An arginine projects from a helix of the target, a bacterial heme-binding protein, within the site covered by the antibody Fv examined here. All structures and effects described are computed predictions, and none has been checked by experiment.

Target sequence: MKNLTLITAQELLARGVDLMRHYPGKAACFSVCDQYGFLISFWRMDDAPVRSIQLAQQKAYTCARIGSGTDAFLARLRREDIPIAYFCDPLLTALPGGAVLHGGQGNVIGGVGVSGLAPDEDQAIANKLAGSISGSGIEQT

Starting Fv: VH: QVQLVQSGAEVKKPGSSVKVSCKASGGTFISDITHWVRQAPGQGLEWIGRINTLYDLTNYNQKFKGRATITADKSTSTAYMELSSLRSEDTAVYYCARPGFLRPGTLDYWGQGTLVTVSS VL: QIQLTQSPSSLSASVGDRVTITCSASSSIKIIYWYQQKPGKAPKAWIYYTDLLESGVPSRFSGSGSGTDYTLTISSLQPEDFATYYCQQENIFLLTFGGGTKVEIK

Predicted starting complex, target first:
């Protein structure tokens, strides 16, 4: 089983910052964690909102621990009428902006979180970053 | 301003090898990644592989595994691509290309190209 | 490995025409890049992340698409748009180019 590497995480974060050219004058935080939810790498753009620092990390964490994007997690909590506190994990967030990173066998290898824009915009960026990793294309030599 | 300058045109016989160089100069906002792309006469672009010199990691198009070798010399800011067991189908212009700083998915800077002709 | 199929392989159009180039992936992808190449020159980055124009690219160009189907559109073709356009997909470490679409002015 191949684990998400630091170099892959840093290339994802660079892509996130590059995508912010589409949002002139805005700033965000980007976080990548491993399959267990432990932080691998985090980047904060200059002038990103302070609240985004923790939220980006929580979005990535949630994706790894729950196995779904945070937008899908929010939809699930509403559909099942379950308060997020029942999961007994204060690091979870249902705020959209997180996407799951999948490996070559479709398994969860990590999560990516984006915070600083509107929730649907954060989610769109997170989805694009997760899409930069095709399931079968992660090779290390 | 970033410049990528490649070695000159080469004529090679089938079965031999070629090593093309690519020297970067003039910029501080360029990635540690060098890609190699070729284009046969009248044909499209074909990716050969890349090197990330920060971690000394290489990745190859499966088509070229076993024949292509990509290396770099950090002290001279020069990348190299060597292609062995040359065939007439390897006749092409070979480009190096490098992303800009924090833009690893985009090939921002391109060398002038090196024509490699394989004929008997 | 993902294959990219561009169509048409070539086209002829008049100045002022709307031109659309397609790029189809063998499996679902999230983003695509576009390059412009003029004869005898190296390619230039043109559109990144599917729909974002590189600096200096005229606003008559646009990109769109999702899943397996992506397009580059020129709303009103100009003489300087005569070139070959390539789509490109990447999976962080691995790149794939489409076969190219040559745009010729009638």
């Amino acid at each position: 089983m191949k684990n998400l590497t630091l170099i892959t995480a840093q290339e994802l974060l660079a892509r996130g910052v590059d995508l912010m050219r589409h949002y002139p004058g805005k700033a965000a935080c980007f976080s990548v964690c491993d399959q267990y939810g432990f932080l691998i790498s985090f980047w904060r753009m200059d002038d990103a909102p302070v609240r985004s620092i923790q939220l980006a990390q929580q979005k990535a964490y949630t994706c790894a621990r729950i196995g779904s994007g945070t937008d899908a997690f929010l939809a699930r909590l509403r559909r099942e009428d379950i308060p997020i506190a029942y999961f007994c994990d204060p690091l979870l967030t249902a705020l959209p902006g997180g996407a799951v990173l999948h490996g070559g066998q479709g398994n969860v290898i990590g999560g990516v979180g984006v915070s600083g824009l509107a929730p649907d915009e954060d989610q769109a960026i997170a989805n694009k970053l997760a899409g930069s990793i095709s399931g079968s294309g992660i090779e290390q030599t | 301003q970033v410049q990528l300058v490649q070695s000159g045109a080469e004529v090679k016989k089938p079965g031999s090898s070629v090593k093309v160089s690519c020297k970067a100069s003039g910029g501080t906002f360029i990635s540690d990644i060098t890609h190699w792309v070729r284009q046969a006469p009248g044909q499209g672009l074909e990716w050969i592989g890349r090197i990330n010199t920060l971690y000394d990691l290489t990745n190859y198009n499966q088509k070229f595994k076993g024949r292509a070798t990509i290396t770099a010399d950090k002290s001279t800011s020069t990348a190299y691509m060597e292609l062995s067991s040359l065939r007439s189908e390897d006749t092409a212009v070979y480009y190096c290309a490098r992303p800009g700083f924090l833009r690893p998915g985009t090939l921002d800077y391109w060398g002038q190209g090196t024509l490699v002709t394989v004929s008997s | 490995q993902i294959q990219l199929t561009q169509s048409p392989s070539s086209l002829s159009a008049s100045v002022g025409d709307r031109v659309t180039i397609t790029c189809s992936a063998s499996s679902s992808i999230k983003i695509i890049y576009w390059y412009q190449q003029k004869p005898g020159k190296a390619p230039k980055a043109w559109i990144y992340y599917t729909d974002l124009l590189e600096s200096g690219v005229p606003s008559r160009f646009s990109g769109s698409g999702s899943g397996t189907d992506y397009t580059l559109t020129i709303s009103s073709l100009q003489p300087e748009d005569f070139a070959t356009y390539y789509c490109q997909q990447e999976n962080i470490f691995l790149l794939t180019f489409g076969g190219g679409t040559k745009v010729e002015i009638k």

Binder residues are marked HC (heavy chain) or LC (light chain), and unmarked residues belong to the target. Numbering is sequential along each chain and follows no antibody scheme.

The first variant carries LC I92W in CDR-L3, where the isoleucine lies against Glu11, Leu12, Ser132 and Ile133 and shares a backbone hydrogen bond with Ser132. Due to this change, the predicted interaction is reinforced, and the variant becomes the incumbent, the design on which further changes are made. The tryptophan contacts Ile109, Ile133, Gly137 and Glu139, suggesting that its broad ring finds useful nonpolar surface. Elsewhere, LC Tyr48 gains a hydrogen bond to His22.

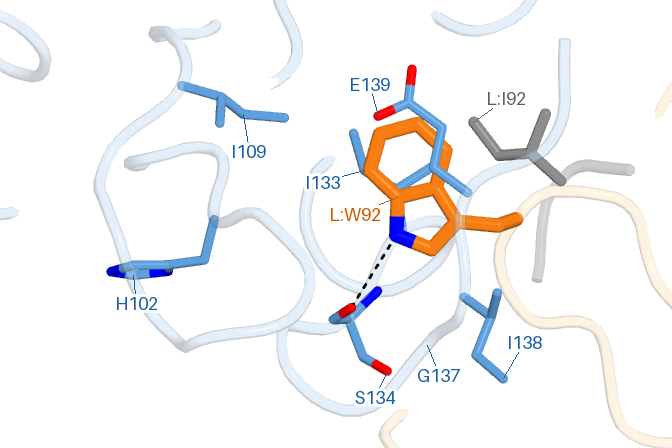
LC I92W near Ile109, Ile133 and Glu139, with the old side chain (gray) overlaid on the new (orange) and target residues in blue. Each close-up shows one of several predicted models, with close polar atoms joined by dashes; a bond that most other predictions lack is treated as absent in the text.

HC G100P replaces a CDR-H3 glycine that has no steady contact with the target. The binder with this change is a weaker predicted hit than the incumbent. Proline makes no lasting contact either, while HC Leu102 and HC Pro104 lose Ala14 and LC Tyr49 loses Arg15. The glycine may allow a loop shape that seats its neighbors on the helix.

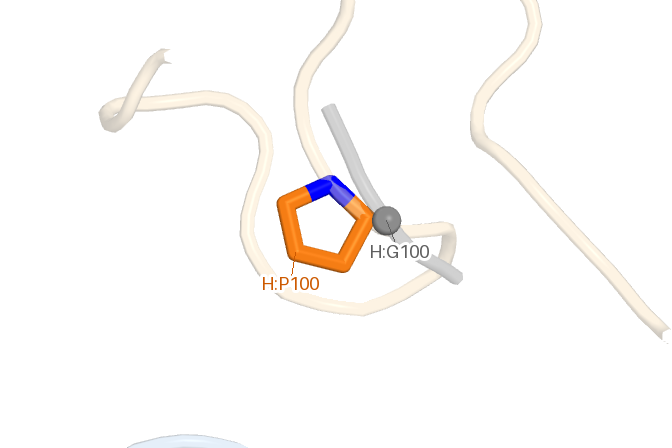
HC G100P, with no target residue close enough to be drawn.

LC Y48F and LC E90V are made together. The framework tyrosine rests against Arg21 and His22 and hydrogen-bonds to both, and the CDR-L3 glutamate forms a salt bridge with Arg15. This variant's engagement with the target is predicted to fade sharply, and no reliable pose emerges. Both changes remove polar groups that have partners on the target, a plausible cost that cannot be divided between them here.

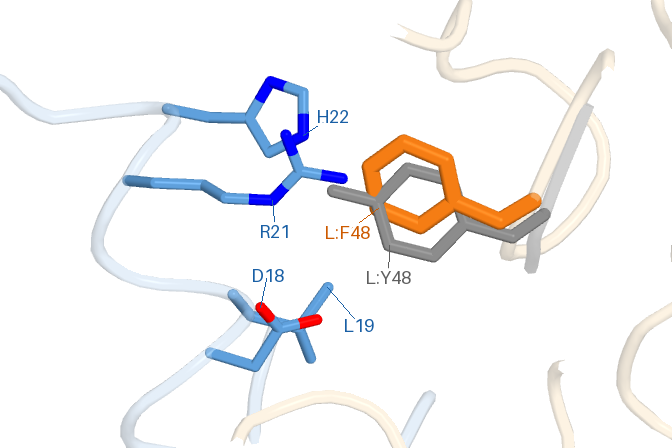
LC Y48F, superimposed on the earlier pose beside Asp18, Leu19, Arg21 and His22.

In CDR-L2, LC Y49N is paired with LC L52W. The tyrosine contacts Arg15, Leu19 and Lys128, and the leucine contacts His22 and Lys128. If these changes are engineered into the binder, the target is expected to find it a far looser partner. The complex cannot be modelled with confidence. Loss of the tyrosine ring, crowding by tryptophan, or both could be responsible.

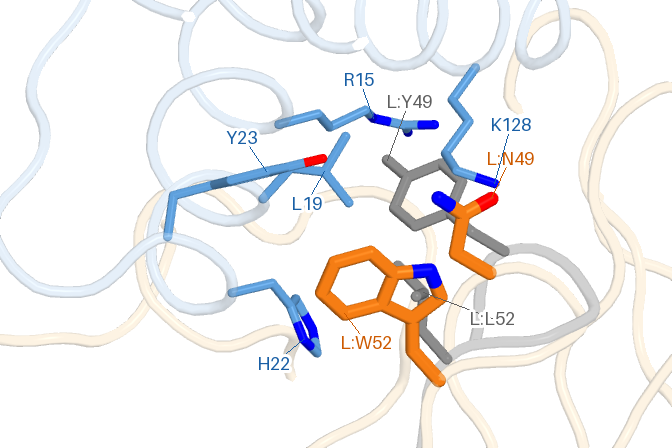
LC Y49N and LC L52W, placed on the earlier pose near Arg15, Leu19, His22 and Lys128.

LC Y49Q alters only that tyrosine, in its seat among Arg15, Leu19 and Lys128. The variant shows greatly reduced predicted binding. No dependable pose is found, possibly because flexible, polar glutamine cannot replace a flat ring against leucine and the hydrocarbon stems of the basic residues.

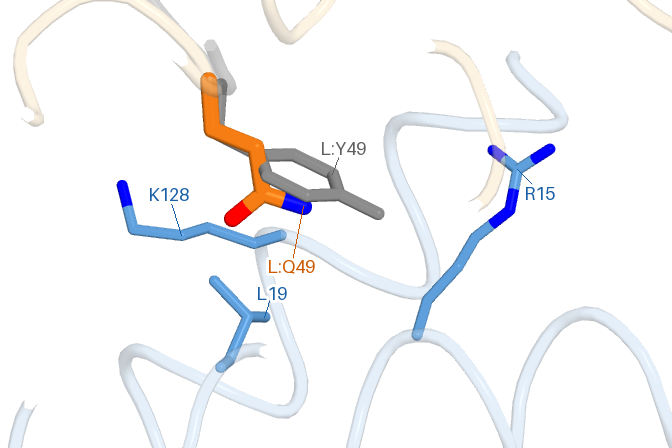
LC Y49Q, superimposed on the earlier pose with Arg15, Leu19 and Lys128.

The next variant combines HC Y55F and HC P104S. The CDR-H2 tyrosine touches Ile7 and hydrogen-bonds to Gln10, while the CDR-H3 proline lies against Glu11, Ala14 and Arg15. Due to the pair, the modelled interaction is reinforced, and both changes are kept. Phenylalanine retains Ile7, serine hydrogen-bonds to Glu11 and Arg15, and HC Leu102 reaches Val17, although some LC contacts with Arg15 and Arg21 lapse. A hydroxyl probably suits this charged patch, but neither change is tested alone.

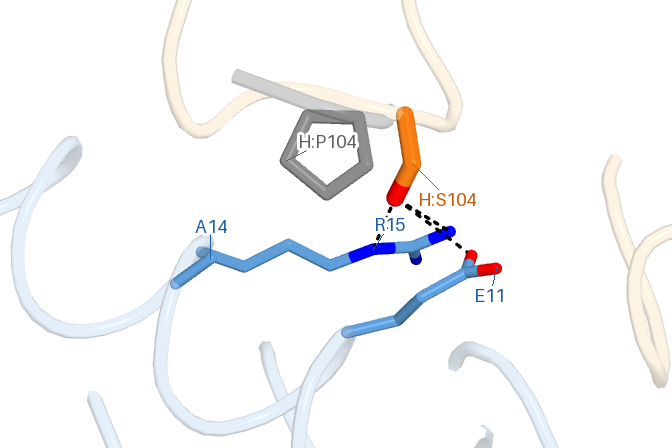
HC P104S beside Glu11, Ala14 and Arg15.

LC Y49K returns to the CDR-L2 tyrosine, which now contacts Leu19 and Lys128. The binder with lysine is a much weaker predicted hit than the incumbent. It has no trustworthy pose. Positive charge near Arg15 and Lys128 may contribute, but the feature shared with the asparagine and glutamine variants is the missing ring.

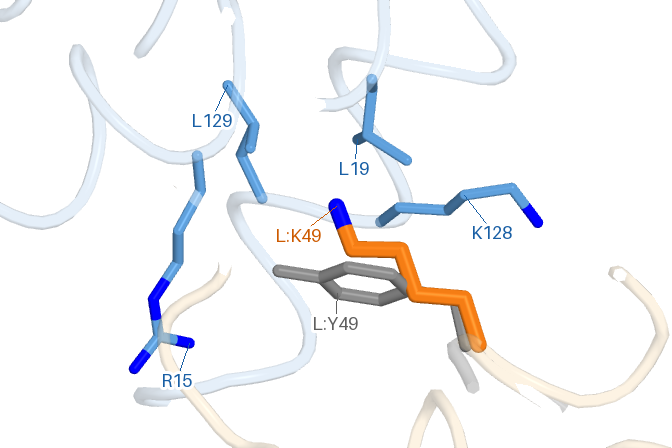
LC Y49K, placed on the earlier pose among Arg15, Leu19, Lys128 and Leu129.

LC W92F replaces the tryptophan, which at this stage touches Ile109, Ile133 and Gly137 through Glu139 and hydrogen-bonds to the Ile133 backbone. Engagement with the target is predicted to intensify, making this variant the incumbent. Phenylalanine lies against Gly103, Ile109, Ile133 and Ser134, and its backbone pairs with that of Ile133. LC Tyr49 also gains a backbone hydrogen bond to Lys128 and contact with Ser132. The smaller ring may let the light chain settle more favorably.

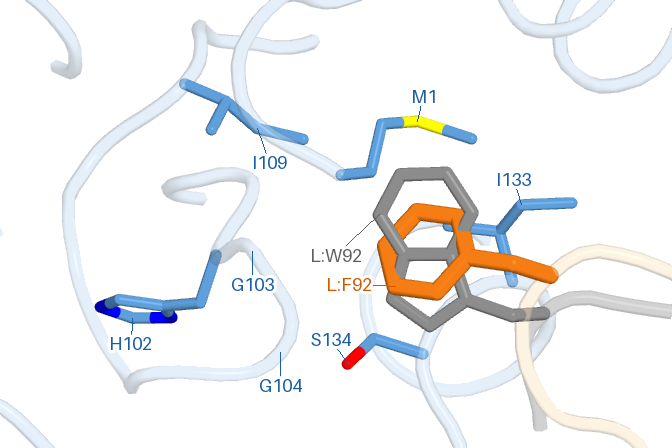
LC W92F near Gly103, Ile109, Ile133 and Ser134.

HC L57S and HC S104T come next. The CDR-H2 leucine contacts Ile7, and the serine hydrogen-bonds to Glu11 and Arg15. If both changes are built in, the target is expected to find the binder a tighter partner, so both are carried forward. HC Ser57 only grazes Ile7, while HC Thr104 rests on Glu11, bonds to its backbone and keeps the bond to Arg15. Threonine's branching may hold the hydroxyl in place, though its contribution is not isolated.

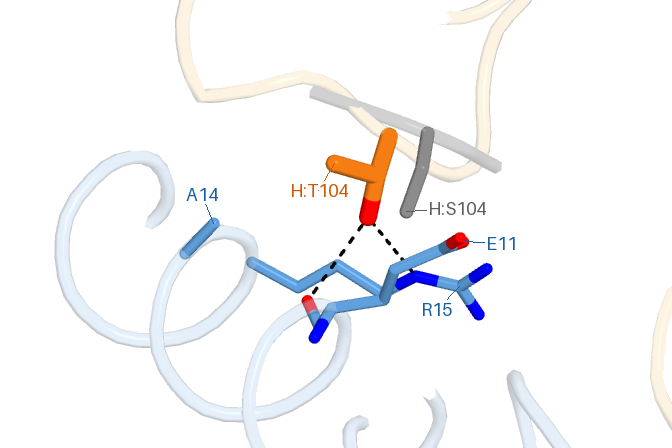
HC S104T with Glu11, Ala14 and Arg15.

HC T104I exchanges that threonine, bonded to Glu11 and Arg15, for a side chain that is also branched but nonpolar. The variant shows much lower predicted binding. Isoleucine touches Glu11 and Ala14 without hydrogen bonding, which points to the hydroxyl as the useful feature between these charged residues.

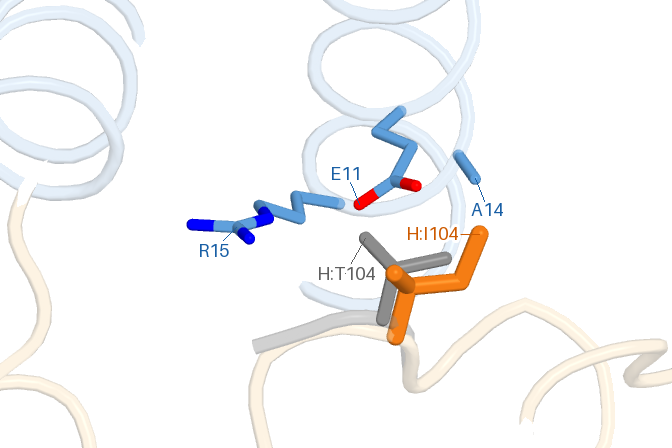
HC T104I against Glu11, Ala14 and Arg15.

LC E90S changes the glutamate that forms a salt bridge with Arg15. Due to this change, the computed interaction is severely undermined. Serine scarcely reaches Arg15 or Ser132, and LC Tyr49 loses its bond to Lys128 and its contact with Ser132. The charge pair appears important, consistent with the earlier variant containing LC E90V.

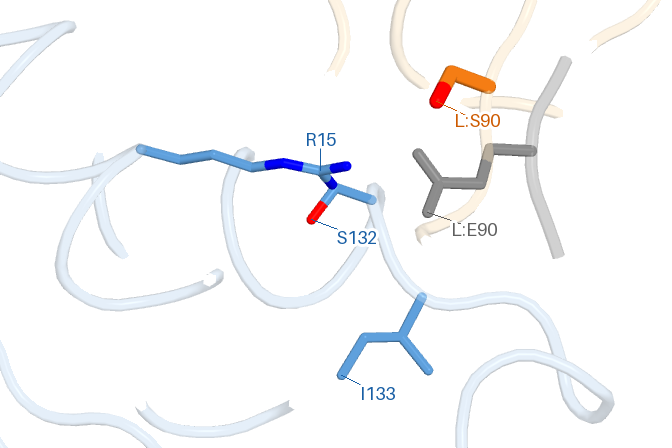
LC E90S near Arg15, Ser132 and Ile133.

LC F92I restores the starting residue in place of a ring that now contacts Ile109, Ile133, Ser134, Ile138 and Glu139. The binder with isoleucine is predicted to be a comparable hit to the incumbent, which stays in place. The ring's packing disappears, but the backbone hydrogen bond with Ile133 survives. Since aromatic residues improved on isoleucine earlier, their advantage may depend on the rest of the design; the contacts do not fully explain the tie.

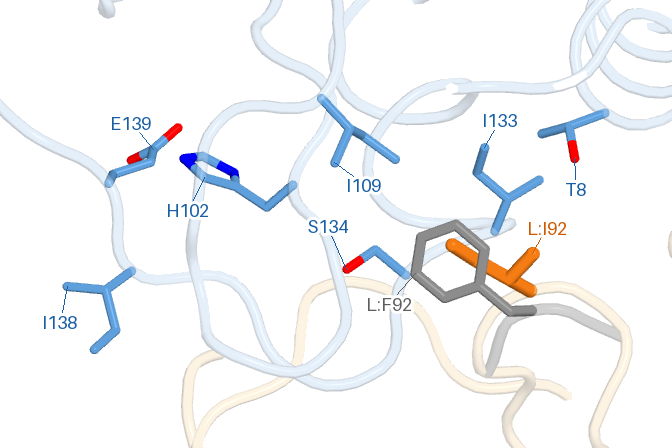
LC F92I among Ile109, Ile133, Ser134, Ile138 and Glu139.

LC F92Q puts an amide where the same phenylalanine meets Ile109, Ile133 and the following loop. This variant's modelled engagement fades steeply. Glutamine only brushes Ile109, Ile133 and Glu139, the backbone bond is absent, and LC Phe93 loses Ile133. That last loss also occurs with isoleucine, so the likelier causes are the missing bond and a polar group on a nonpolar patch.

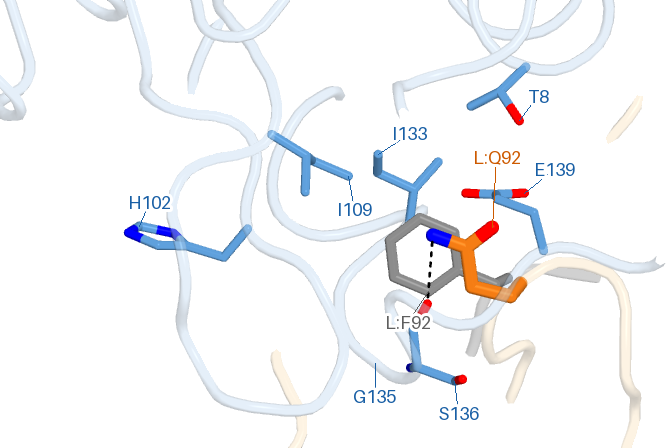
LC F92Q near Ile109, Ile133 and Glu139.

HC G100T and HC T104S alter the CDR-H3 glycine, still without steady contact, and the threonine bonded to Glu11 and Arg15. If both are introduced, the target is expected to find the binder a looser partner. HC Thr100 just skims Asp18 and Arg21, while HC Ser104 still bonds to Glu11 and Arg15. HC Leu102 gains contacts with Arg15 and Asp18, but LC Ile31 loses Lys128. An altered loop shape would fit the HC G100P result, although the return to serine may also matter.

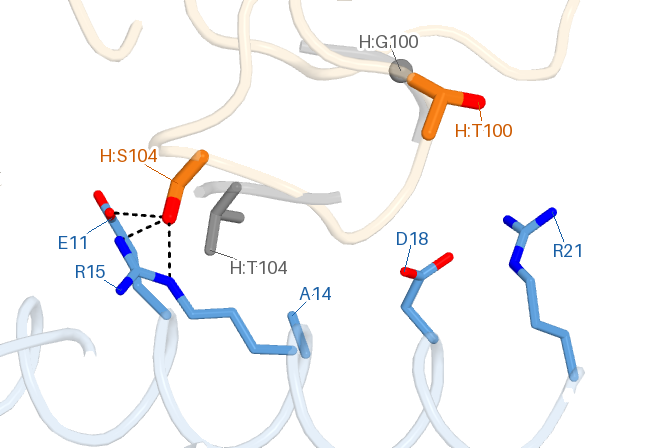
HC G100T and HC T104S alongside Glu11, Ala14, Arg15, Asp18 and Arg21.

HC R103K changes a CDR-H3 arginine that forms a salt bridge with Asp18 and sits near the like-charged Arg21. The variant shows reduced predicted binding. Lysine still touches Asp18 but loses the salt bridge, suggesting that arginine's reach and geometry matter beyond its charge.

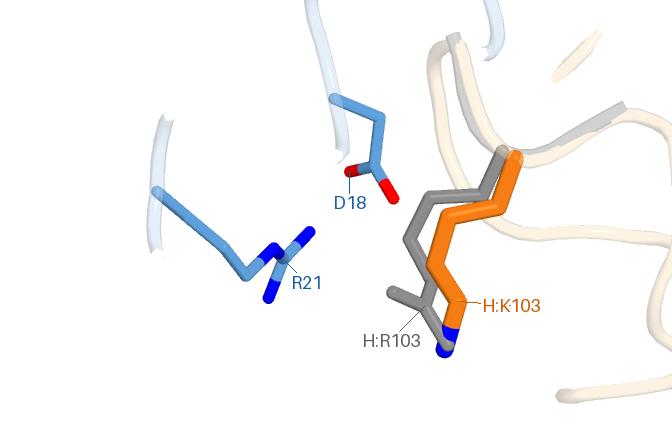
HC R103K beside Asp18 and Arg21.

The best design overall differs from the start by HC Y55F, HC L57S, HC P104T and LC I92F. It is predicted to bind far better than the starting Fv, with a confidently modelled interface.

Final Fv: VH: QVQLVQSGAEVKKPGSSVKVSCKASGGTFISDITHWVRQAPGQGLEWIGRINTLFDSTNYNQKFKGRATITADKSTSTAYMELSSLRSEDTAVYYCARPGFLRTGTLDYWGQGTLVTVSS VL: QIQLTQSPSSLSASVGDRVTITCSASSSIKIIYWYQQKPGKAPKAWIYYTDLLESGVPSRFSGSGSGTDYTLTISSLQPEDFATYYCQQENFFLLTFGGGTKVEIK

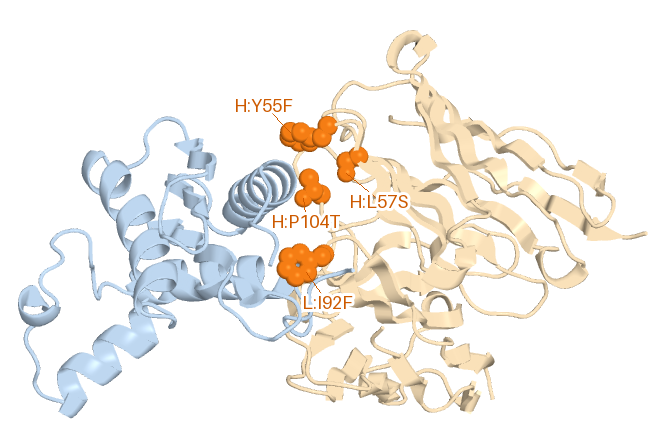
The final complex, with the target in pale blue, the binder in pale orange and side chains that differ from the start as orange spheres.

The predictions favor a binder that meets the target's charged helix with specific polar partners: glutamate at LC 90 for Arg15, arginine at HC 103 for Asp18, and a small hydroxyl residue such as threonine at HC 104 for Glu11 and Arg15. HC Arg50 also pairs with Glu11, and HC Leu102 covers Ala14, Val17 and Trp43, though neither is varied.

Around this polar center, they favor tyrosine at LC 49 against Leu19 and Lys128, and a hydrophobic residue at LC 92 whose backbone bonds to Ile133, with phenylalanine and isoleucine about equal in the final setting. They argue against removing the LC 49 ring or the LC 90 charge, and against glutamine at LC 92, isoleucine at HC 104 or lysine at HC 103. Glycine at HC 100 appears best left alone, even though it makes no steady contact with the target.